Mutational analysis of a minibinder against a four-helix bundle copper-binding protein

The target is a four-helix bundle copper-binding protein from the PVC group.

Target sequence: MIGAHPKKPIFKQDALENLIDTLYECSEACNTCADACLGEKDVNNVVRCIRTCIDCTDICQTTARASSRQTEVDPEILRALVQACRTACESCASECDKHSAHMDHCRICAEVCRRCADTCHSFMI

Starting binder sequence: MEELSEEERREEERREFERRVRFQRSYIRRRRDFYRRWFRRELAEYPENYPFQRRLIRRRYRRGMRFLRRYREAVRARVREFYRNQ

Co-folded model of the target and the binder:
């Protein structure tokens, strides 16, 4: 897909494909984690976790969709989105870690978010 | 009534643990069934002569199922640990 685009990409194909896949995985993980948190007995304890997961879900999905487009790429917009993803993933991982000892979905989500943040960071270097 | 006996405290802890496990298993099952229905519906929209769209659908399905598989394994591990310490 990306390699078949008639205009040469600004970013390396392998790095871009890995970023997109990681962003979608993180979005799915955060969405599931937020939903699982709503089922917790003490929902008030996880309100901040739910909010950071919802934000991370949306930011990562938007960035993955933007990164998938090959026509008239604006590299400044894409870099800003990837940086926002890194920030959201770091915040989400940190918040989920507060619950990871007691909530499996938070522990798993934190792991996915850390990997995603690392991928975003590596992409920006 | 002042305090729960040690036996009553262990029984209450066991009930809460089992309630949480039932909820987790039910949630994982419902989410898995949702992904399976979604997957079948999406593939029905794109016959085999649409390999790009079918690949995107399969990737999204795999990502969702991967999280649920890890979640189920984590629950199983905690169940084994809890009853080993009973």
């Amino acid at each position: 897909m990306i390699g078949a685009h008639p205009k040469k990409p600004i970013f390396k194909q392998d790095a871009l494909e890995n970023l997109i896949d990681t962003l979608y995985e993180c979005s799915e993980a955060c969405n599931t984690c937020a939903d699982a948190c709503l089922g917790e007995k003490d929902v008030n304890n996880v309100v901040r976790c739910i909010r950071t997961c919802i934000d991370c879900t949306d930011i990562c999905q938007t960035t993955a969709r933007a990164s998938s487009r090959q026509t008239e790429v604006d590299p400044e917009i894409l870099r800003a989105l990837v940086q926002a993803c890194r920030t959201a993933c770091e915040s989400c991982a940190s918040e989920c870690d507060k619950h990871s000892a007691h909530m499996d979905h938070c522990r798993i989500c934190a792991e996915v978010c850390r990997r995603c943040a690392d991928t975003c960071h590596s992409f920006m270097i | 009534m002042e305090e729960l006996s040690e036996e009553e405290r262990r029984e209450e802890e066991r009930r809460e643990f089992e309630r949480r496990v039932r909820f987790q298993r039910s949630y994982i099952r419902r989410r898995r069934d949702f992904y399976r229905r979604w997957f079948r519906r999406e593939l029905a929209e794109y016959p085999e002569n649409y390999p790009f769209q079918r690949r995107l659908i399969r990737r999204r399905y795999r990502r969702g199922m991967r999280f649920l598989r890890r979640y189920r394994e984590a629950v199983r591990a905690r169940v084994r640990e809890f009853y080993r310490n009973q």

All structures and binding effects described here are computed predictions rather than measurements.

The first variant, p.Tyr27Phe in binder helix 1, is predicted to bind more tightly than the starting design and becomes the incumbent. Removing the hydroxyl costs a hydrogen bond to target Asp35, but the ring stays against target Asp35 and Ala36 and now reaches Thr32, as does binder Arg31. The added contact may outweigh the lost bond.

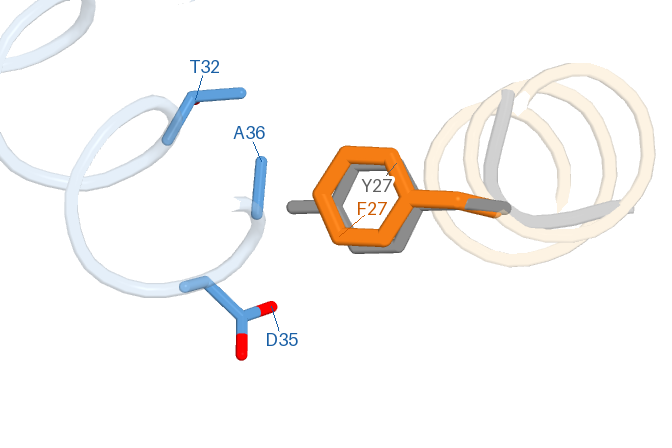
Binder p.Tyr27Phe is shown with target Thr32, Asp35 and Ala36, with the old side chain gray, the new one orange and target residues blue. These views use one predicted model apiece and draw its polar contacts as dashes; a bond that most other predictions lack is treated as absent in the text.

At the same position, p.Phe27Ala is far inferior by the score. The complex cannot be modelled with confidence, so its contacts are unknown, but a methyl group is probably too small to replace the ring.

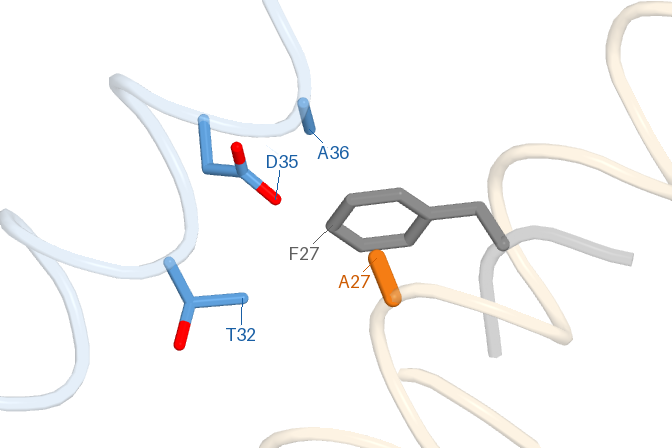
Binder p.Phe27Ala is shown with target Thr32, Asp35 and Ala36.

In helix 2, p.Arg63Tyr is superior by the score and is carried forward. Arginine forms a salt bridge with target Asp21 and lies against Tyr24 and Glu25, whereas tyrosine rests on Asp21 and Glu25. Binder Leu56 and Arg60 take up contact with target Tyr24, and binder Phe52 meets target Ser68, suggesting a better seating of the helix.

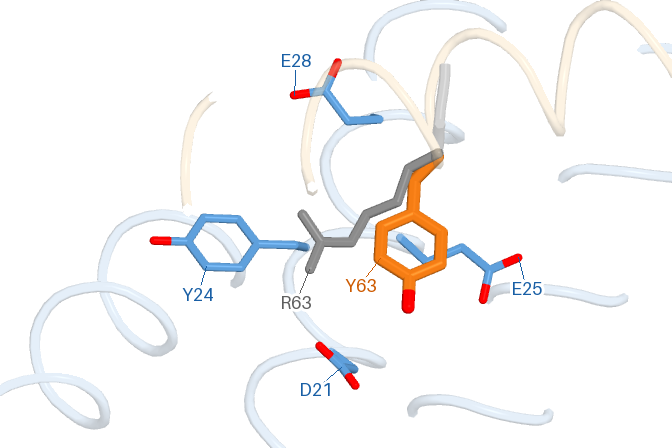
Binder p.Arg63Tyr is shown with target Asp21, Tyr24, Glu25 and Glu28.

Earlier in that helix, p.Phe52Thr leaves predicted binding essentially unchanged and is not kept. Threonine loses the ring's contact with target Ser68 and finds no stable replacement, so this contact appears to contribute little.

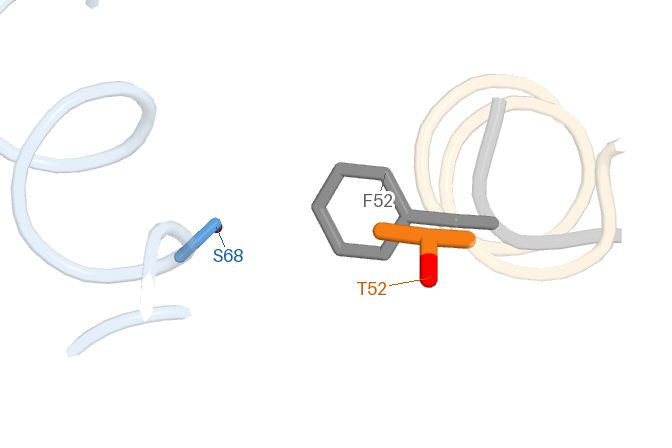
Binder p.Phe52Thr is shown with target Ser68.

One turn along, p.Leu56Tyr scores about level with the incumbent, which stands. Tyrosine preserves leucine's packing against target Tyr24 and adds a hydrogen bond to target Gln61. Binder Phe52 and Arg60 lose packing contacts, possibly offsetting that gain.

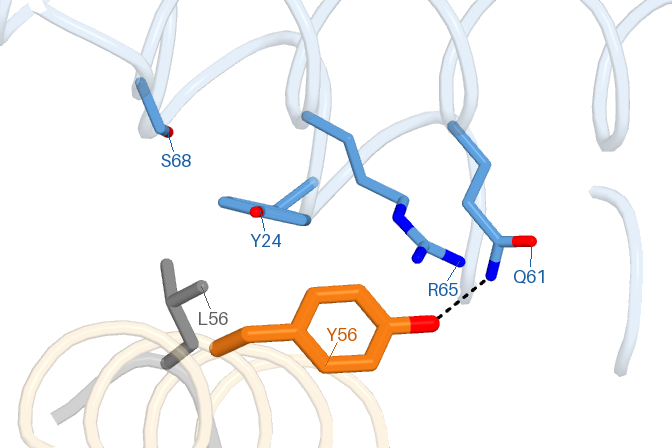
Binder p.Leu56Tyr is shown with target Tyr24, Gln61, Arg65 and Ser68.

The helix 2 variant p.Arg60Trp is predicted to bind more weakly. Tryptophan still lies against target Tyr24 but cannot reproduce arginine's salt bridge with target Glu28. Binder Arg31 pairs with that glutamate instead, apparently without making up the loss.

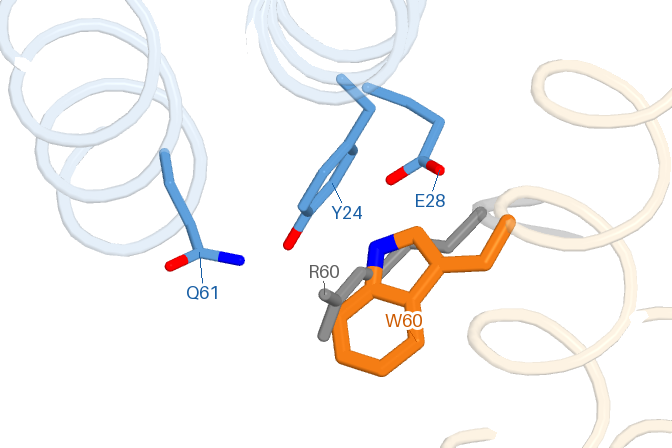
Binder p.Arg60Trp is shown with target Tyr24, Glu28 and Gln61.

With p.Arg60Asn, the design is inferior by the score. The short, neutral side chain only grazes target Tyr24 and Glu28. Both substitutions suggest that this position needs arginine's combination of reach and positive charge.

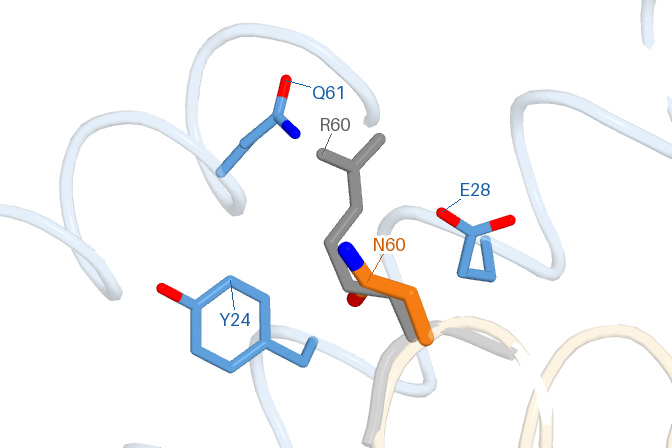
Binder p.Arg60Asn is shown with target Tyr24, Glu28 and Gln61.

The adjacent mutation p.Arg59Ile makes little difference to the score and is not adopted. A salt bridge with target Asp21 gives way to nonpolar contact with target Tyr24, perhaps a roughly even exchange.

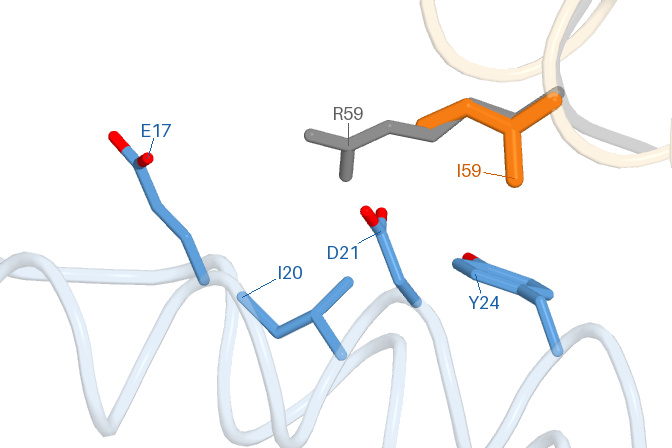
Binder p.Arg59Ile is shown with target Glu17, Ile20, Asp21 and Tyr24.

For p.Arg31Thr in helix 1, weaker binding is predicted. Arginine lies against target Thr32, hydrogen-bonds to it and forms a salt bridge with target Asp35. Threonine scarcely reaches the target, and binder Tyr35 also loses its hydrogen bond to target Thr32. A short side chain seems unable to sustain this polar network.

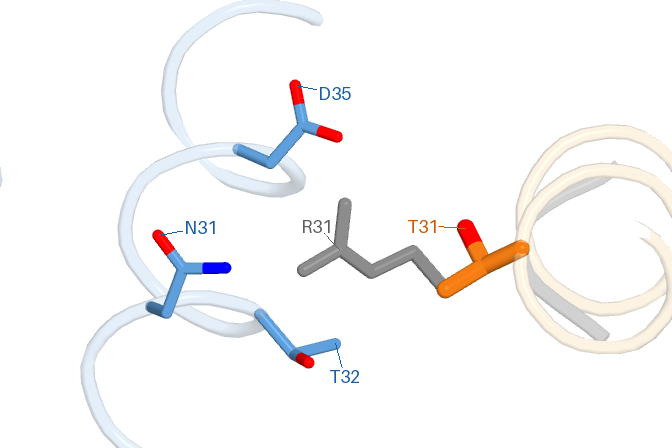
Binder p.Arg31Thr is shown with target Asn31, Thr32 and Asp35.

The p.Phe27Lys variant is predicted to bind much more weakly. Ring packing against target Thr32, Asp35 and Ala36 is replaced by marginal contact with Ala36, Gly39 and Glu40, and binder Arg31 loses its hydrogen bond to target Thr32. Despite the nearby carboxylates, this patch appears to prefer a flat nonpolar face to a flexible cation.

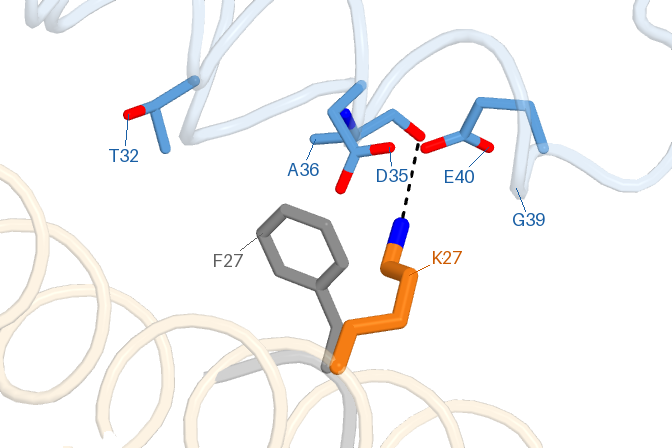
Binder p.Phe27Lys is shown with target Thr32, Asp35, Ala36, Gly39 and Glu40.

Late in helix 2, p.Arg78Gln is inferior by the score. Arginine rests against target Asp104, pairs with its charge and donates a hydrogen bond to the backbone of target Ala101. Glutamine offers only a hydrogen bond to the aspartate, probably an incomplete substitute.

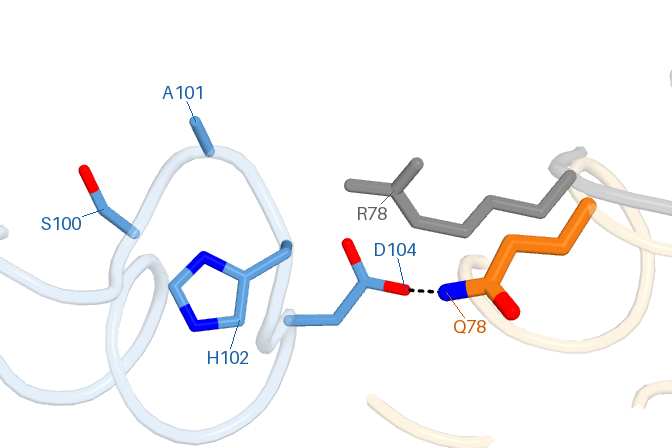
Binder p.Arg78Gln is shown with target Ser100, Ala101, His102 and Asp104.

Combining p.Glu16Trp and p.Phe27Trp in helix 1 gives a variant far inferior by the score. Position 16 goes from faint contact with target Lys41 to no consistent contact. Binder Trp27 covers the same target residues as phenylalanine, but binder Arg31 loses its hold on target Thr32. The larger ring may crowd its neighbor, although the effects of the two mutations cannot be separated.

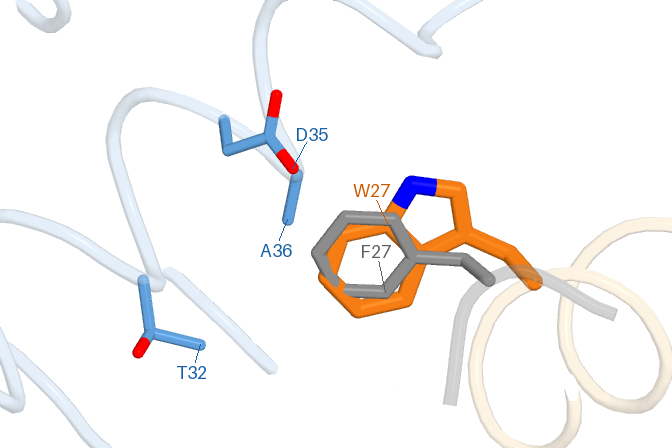
Binder p.Phe27Trp is shown with target Thr32, Asp35 and Ala36.

In helix 2, p.Tyr71Trp is predicted to bind more tightly and joins Phe27 and Tyr63 in the incumbent. Tyrosine contacts target Asp104 and His105 and hydrogen-bonds to the latter, while tryptophan gives up that bond and spans target Ala36 and His105. The broader ring plausibly fills the space between these target helices better, even though binder Phe27 loses contact with target Thr32 and binder Arg31 loses its salt bridge.

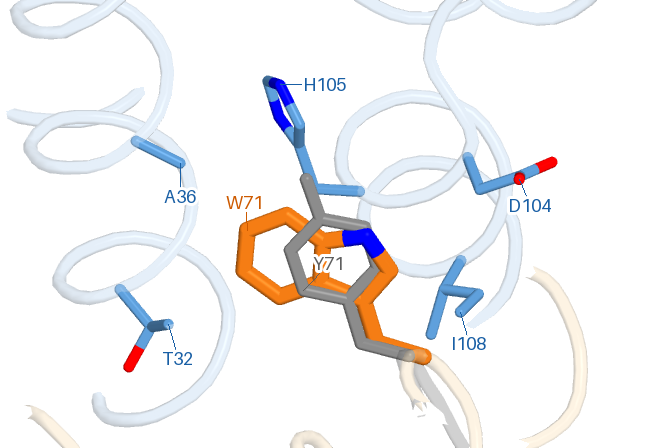
Binder p.Tyr71Trp is shown with target Thr32, Ala36, Asp104, His105 and Ile108.

On this background, p.Arg78Ile is predicted to bind far more weakly. Isoleucine only brushes target Asp104 and can form neither the salt bridge there nor the hydrogen bond to target Ala101. Together with the glutamine result, this points to a need for a long, positively charged donor.

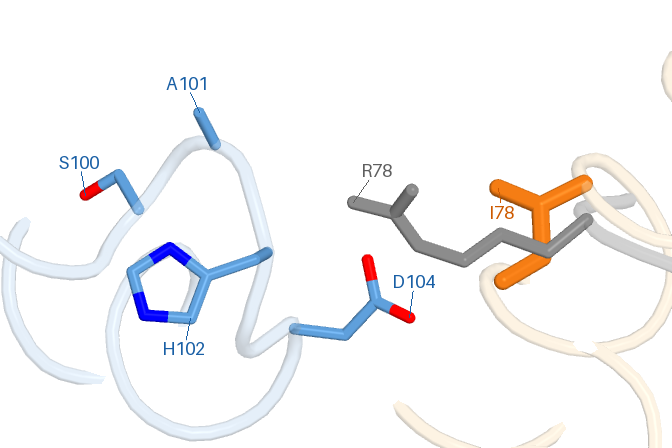
Binder p.Arg78Ile is shown with target Ser100, Ala101, His102 and Asp104.

The helix 1 mutation p.Phe23Tyr is neutral by the score and is not retained. Either ring lies over target Gly39, where the absence of a side chain allows close approach. The hydroxyl adds a hydrogen bond to the backbone of target Ala36, which may merely repay the cost of shedding water.

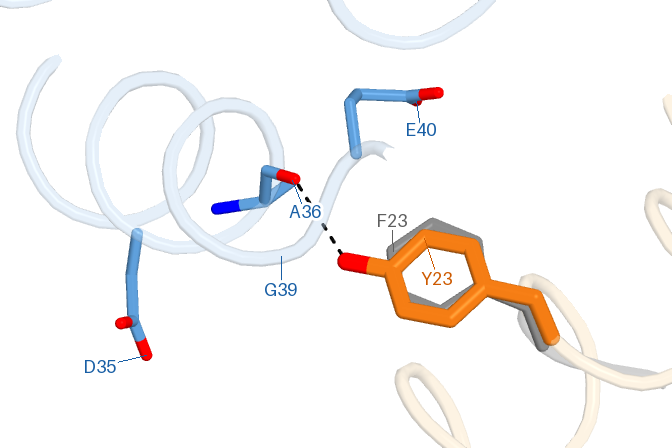
Binder p.Phe23Tyr is shown with target Asp35, Ala36, Gly39 and Glu40.

Together, p.Leu56Ile and p.Tyr63His in helix 2 are superior by the score, and both are carried forward. Isoleucine contacts target Tyr24 as leucine does. Histidine keeps the packing against target Glu25 and hydrogen-bonds to the side chain and backbone of target Asp21, where tyrosine only rests. These bonds are a plausible source of the gain, but neither mutation is tested alone.

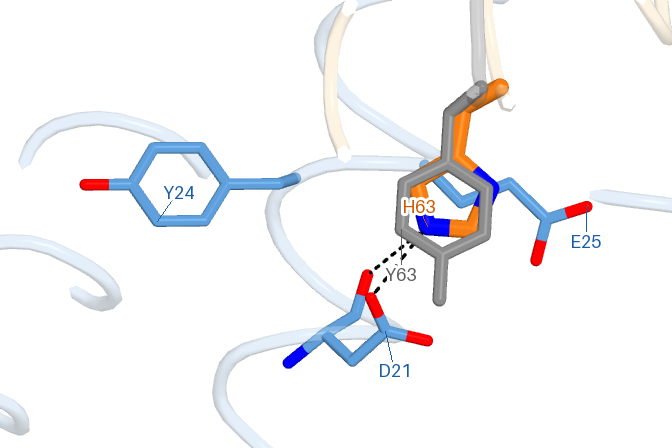
Binder p.Tyr63His is shown with target Asp21, Tyr24 and Glu25.

Predicted binding is about the same with p.Arg19Glu in helix 1, so the incumbent stays. A like-charge approach to target Lys41 becomes a salt bridge, but binder Glu16 loses its own bridge to that lysine. The lysine appears simply to change partners.

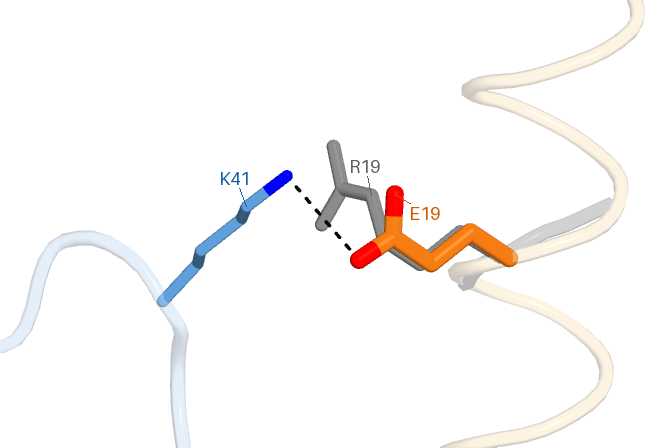
Binder p.Arg19Glu is shown with target Lys41.

A variant carrying p.His63Lys and p.Val75Glu in helix 2 is predicted to bind more weakly. Lysine stays against target Glu25 and trades histidine's hydrogen bonds to target Asp21 for a salt bridge. Position 75 has little contact with target Asp104 before or after, but now places a negative charge near it. Either the lost bonds or charge repulsion could be responsible.

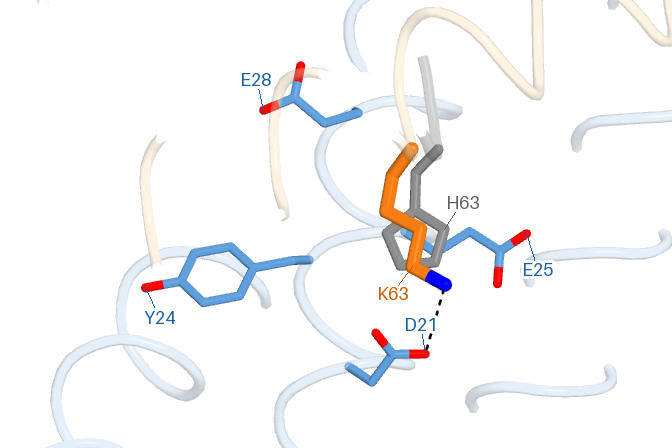
Binder p.His63Lys is shown with target Asp21, Tyr24, Glu25 and Glu28.

The best design overall carries p.Tyr27Phe, p.Leu56Ile, p.Arg63His and p.Tyr71Trp, and is predicted to bind far more tightly than the starting design, with a confidently modelled interface.

Final binder sequence: MEELSEEERREEERREFERRVRFQRSFIRRRRDFYRRWFRRELAEYPENYPFQRRIIRRRYRHGMRFLRRWREAVRARVREFYRNQ

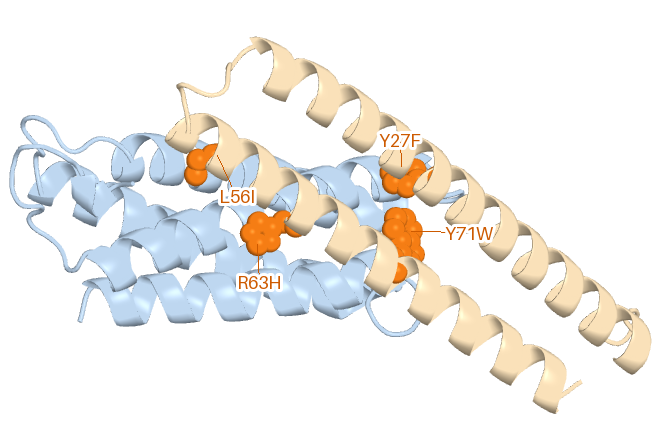
The final complex is shown with the target pale blue, the binder pale orange and side chains that differ from the start as orange spheres.

Against this target, the predictions favor an aromatic center flanked by long, positively charged side chains. Binder Phe27 covers target Asp35 and Ala36, binder Trp71 spans target Ala36 and His105, and binder Phe67, never varied, lies against target Ala29, Thr32, His105, Ile108 and Cys109. Arginine is preferred at binder positions 31, 60 and 78, facing target Thr32, Glu28 and Asp104, respectively. Not every acidic site calls for a cation, however: opposite target Asp21, position 63 fares better with a polar ring, and best with histidine alongside binder Ile56.

The models argue against alanine or lysine at binder position 27, and possibly tryptophan, and against replacing those three arginines, especially with isoleucine at 78. They also disfavor combining lysine at 63 with glutamate at 75. Binder positions 19, 23, 52, 56 and 59 tolerate the substitutions tried, but the new hydrogen bonds and salt bridge made there bring no clear predicted gain.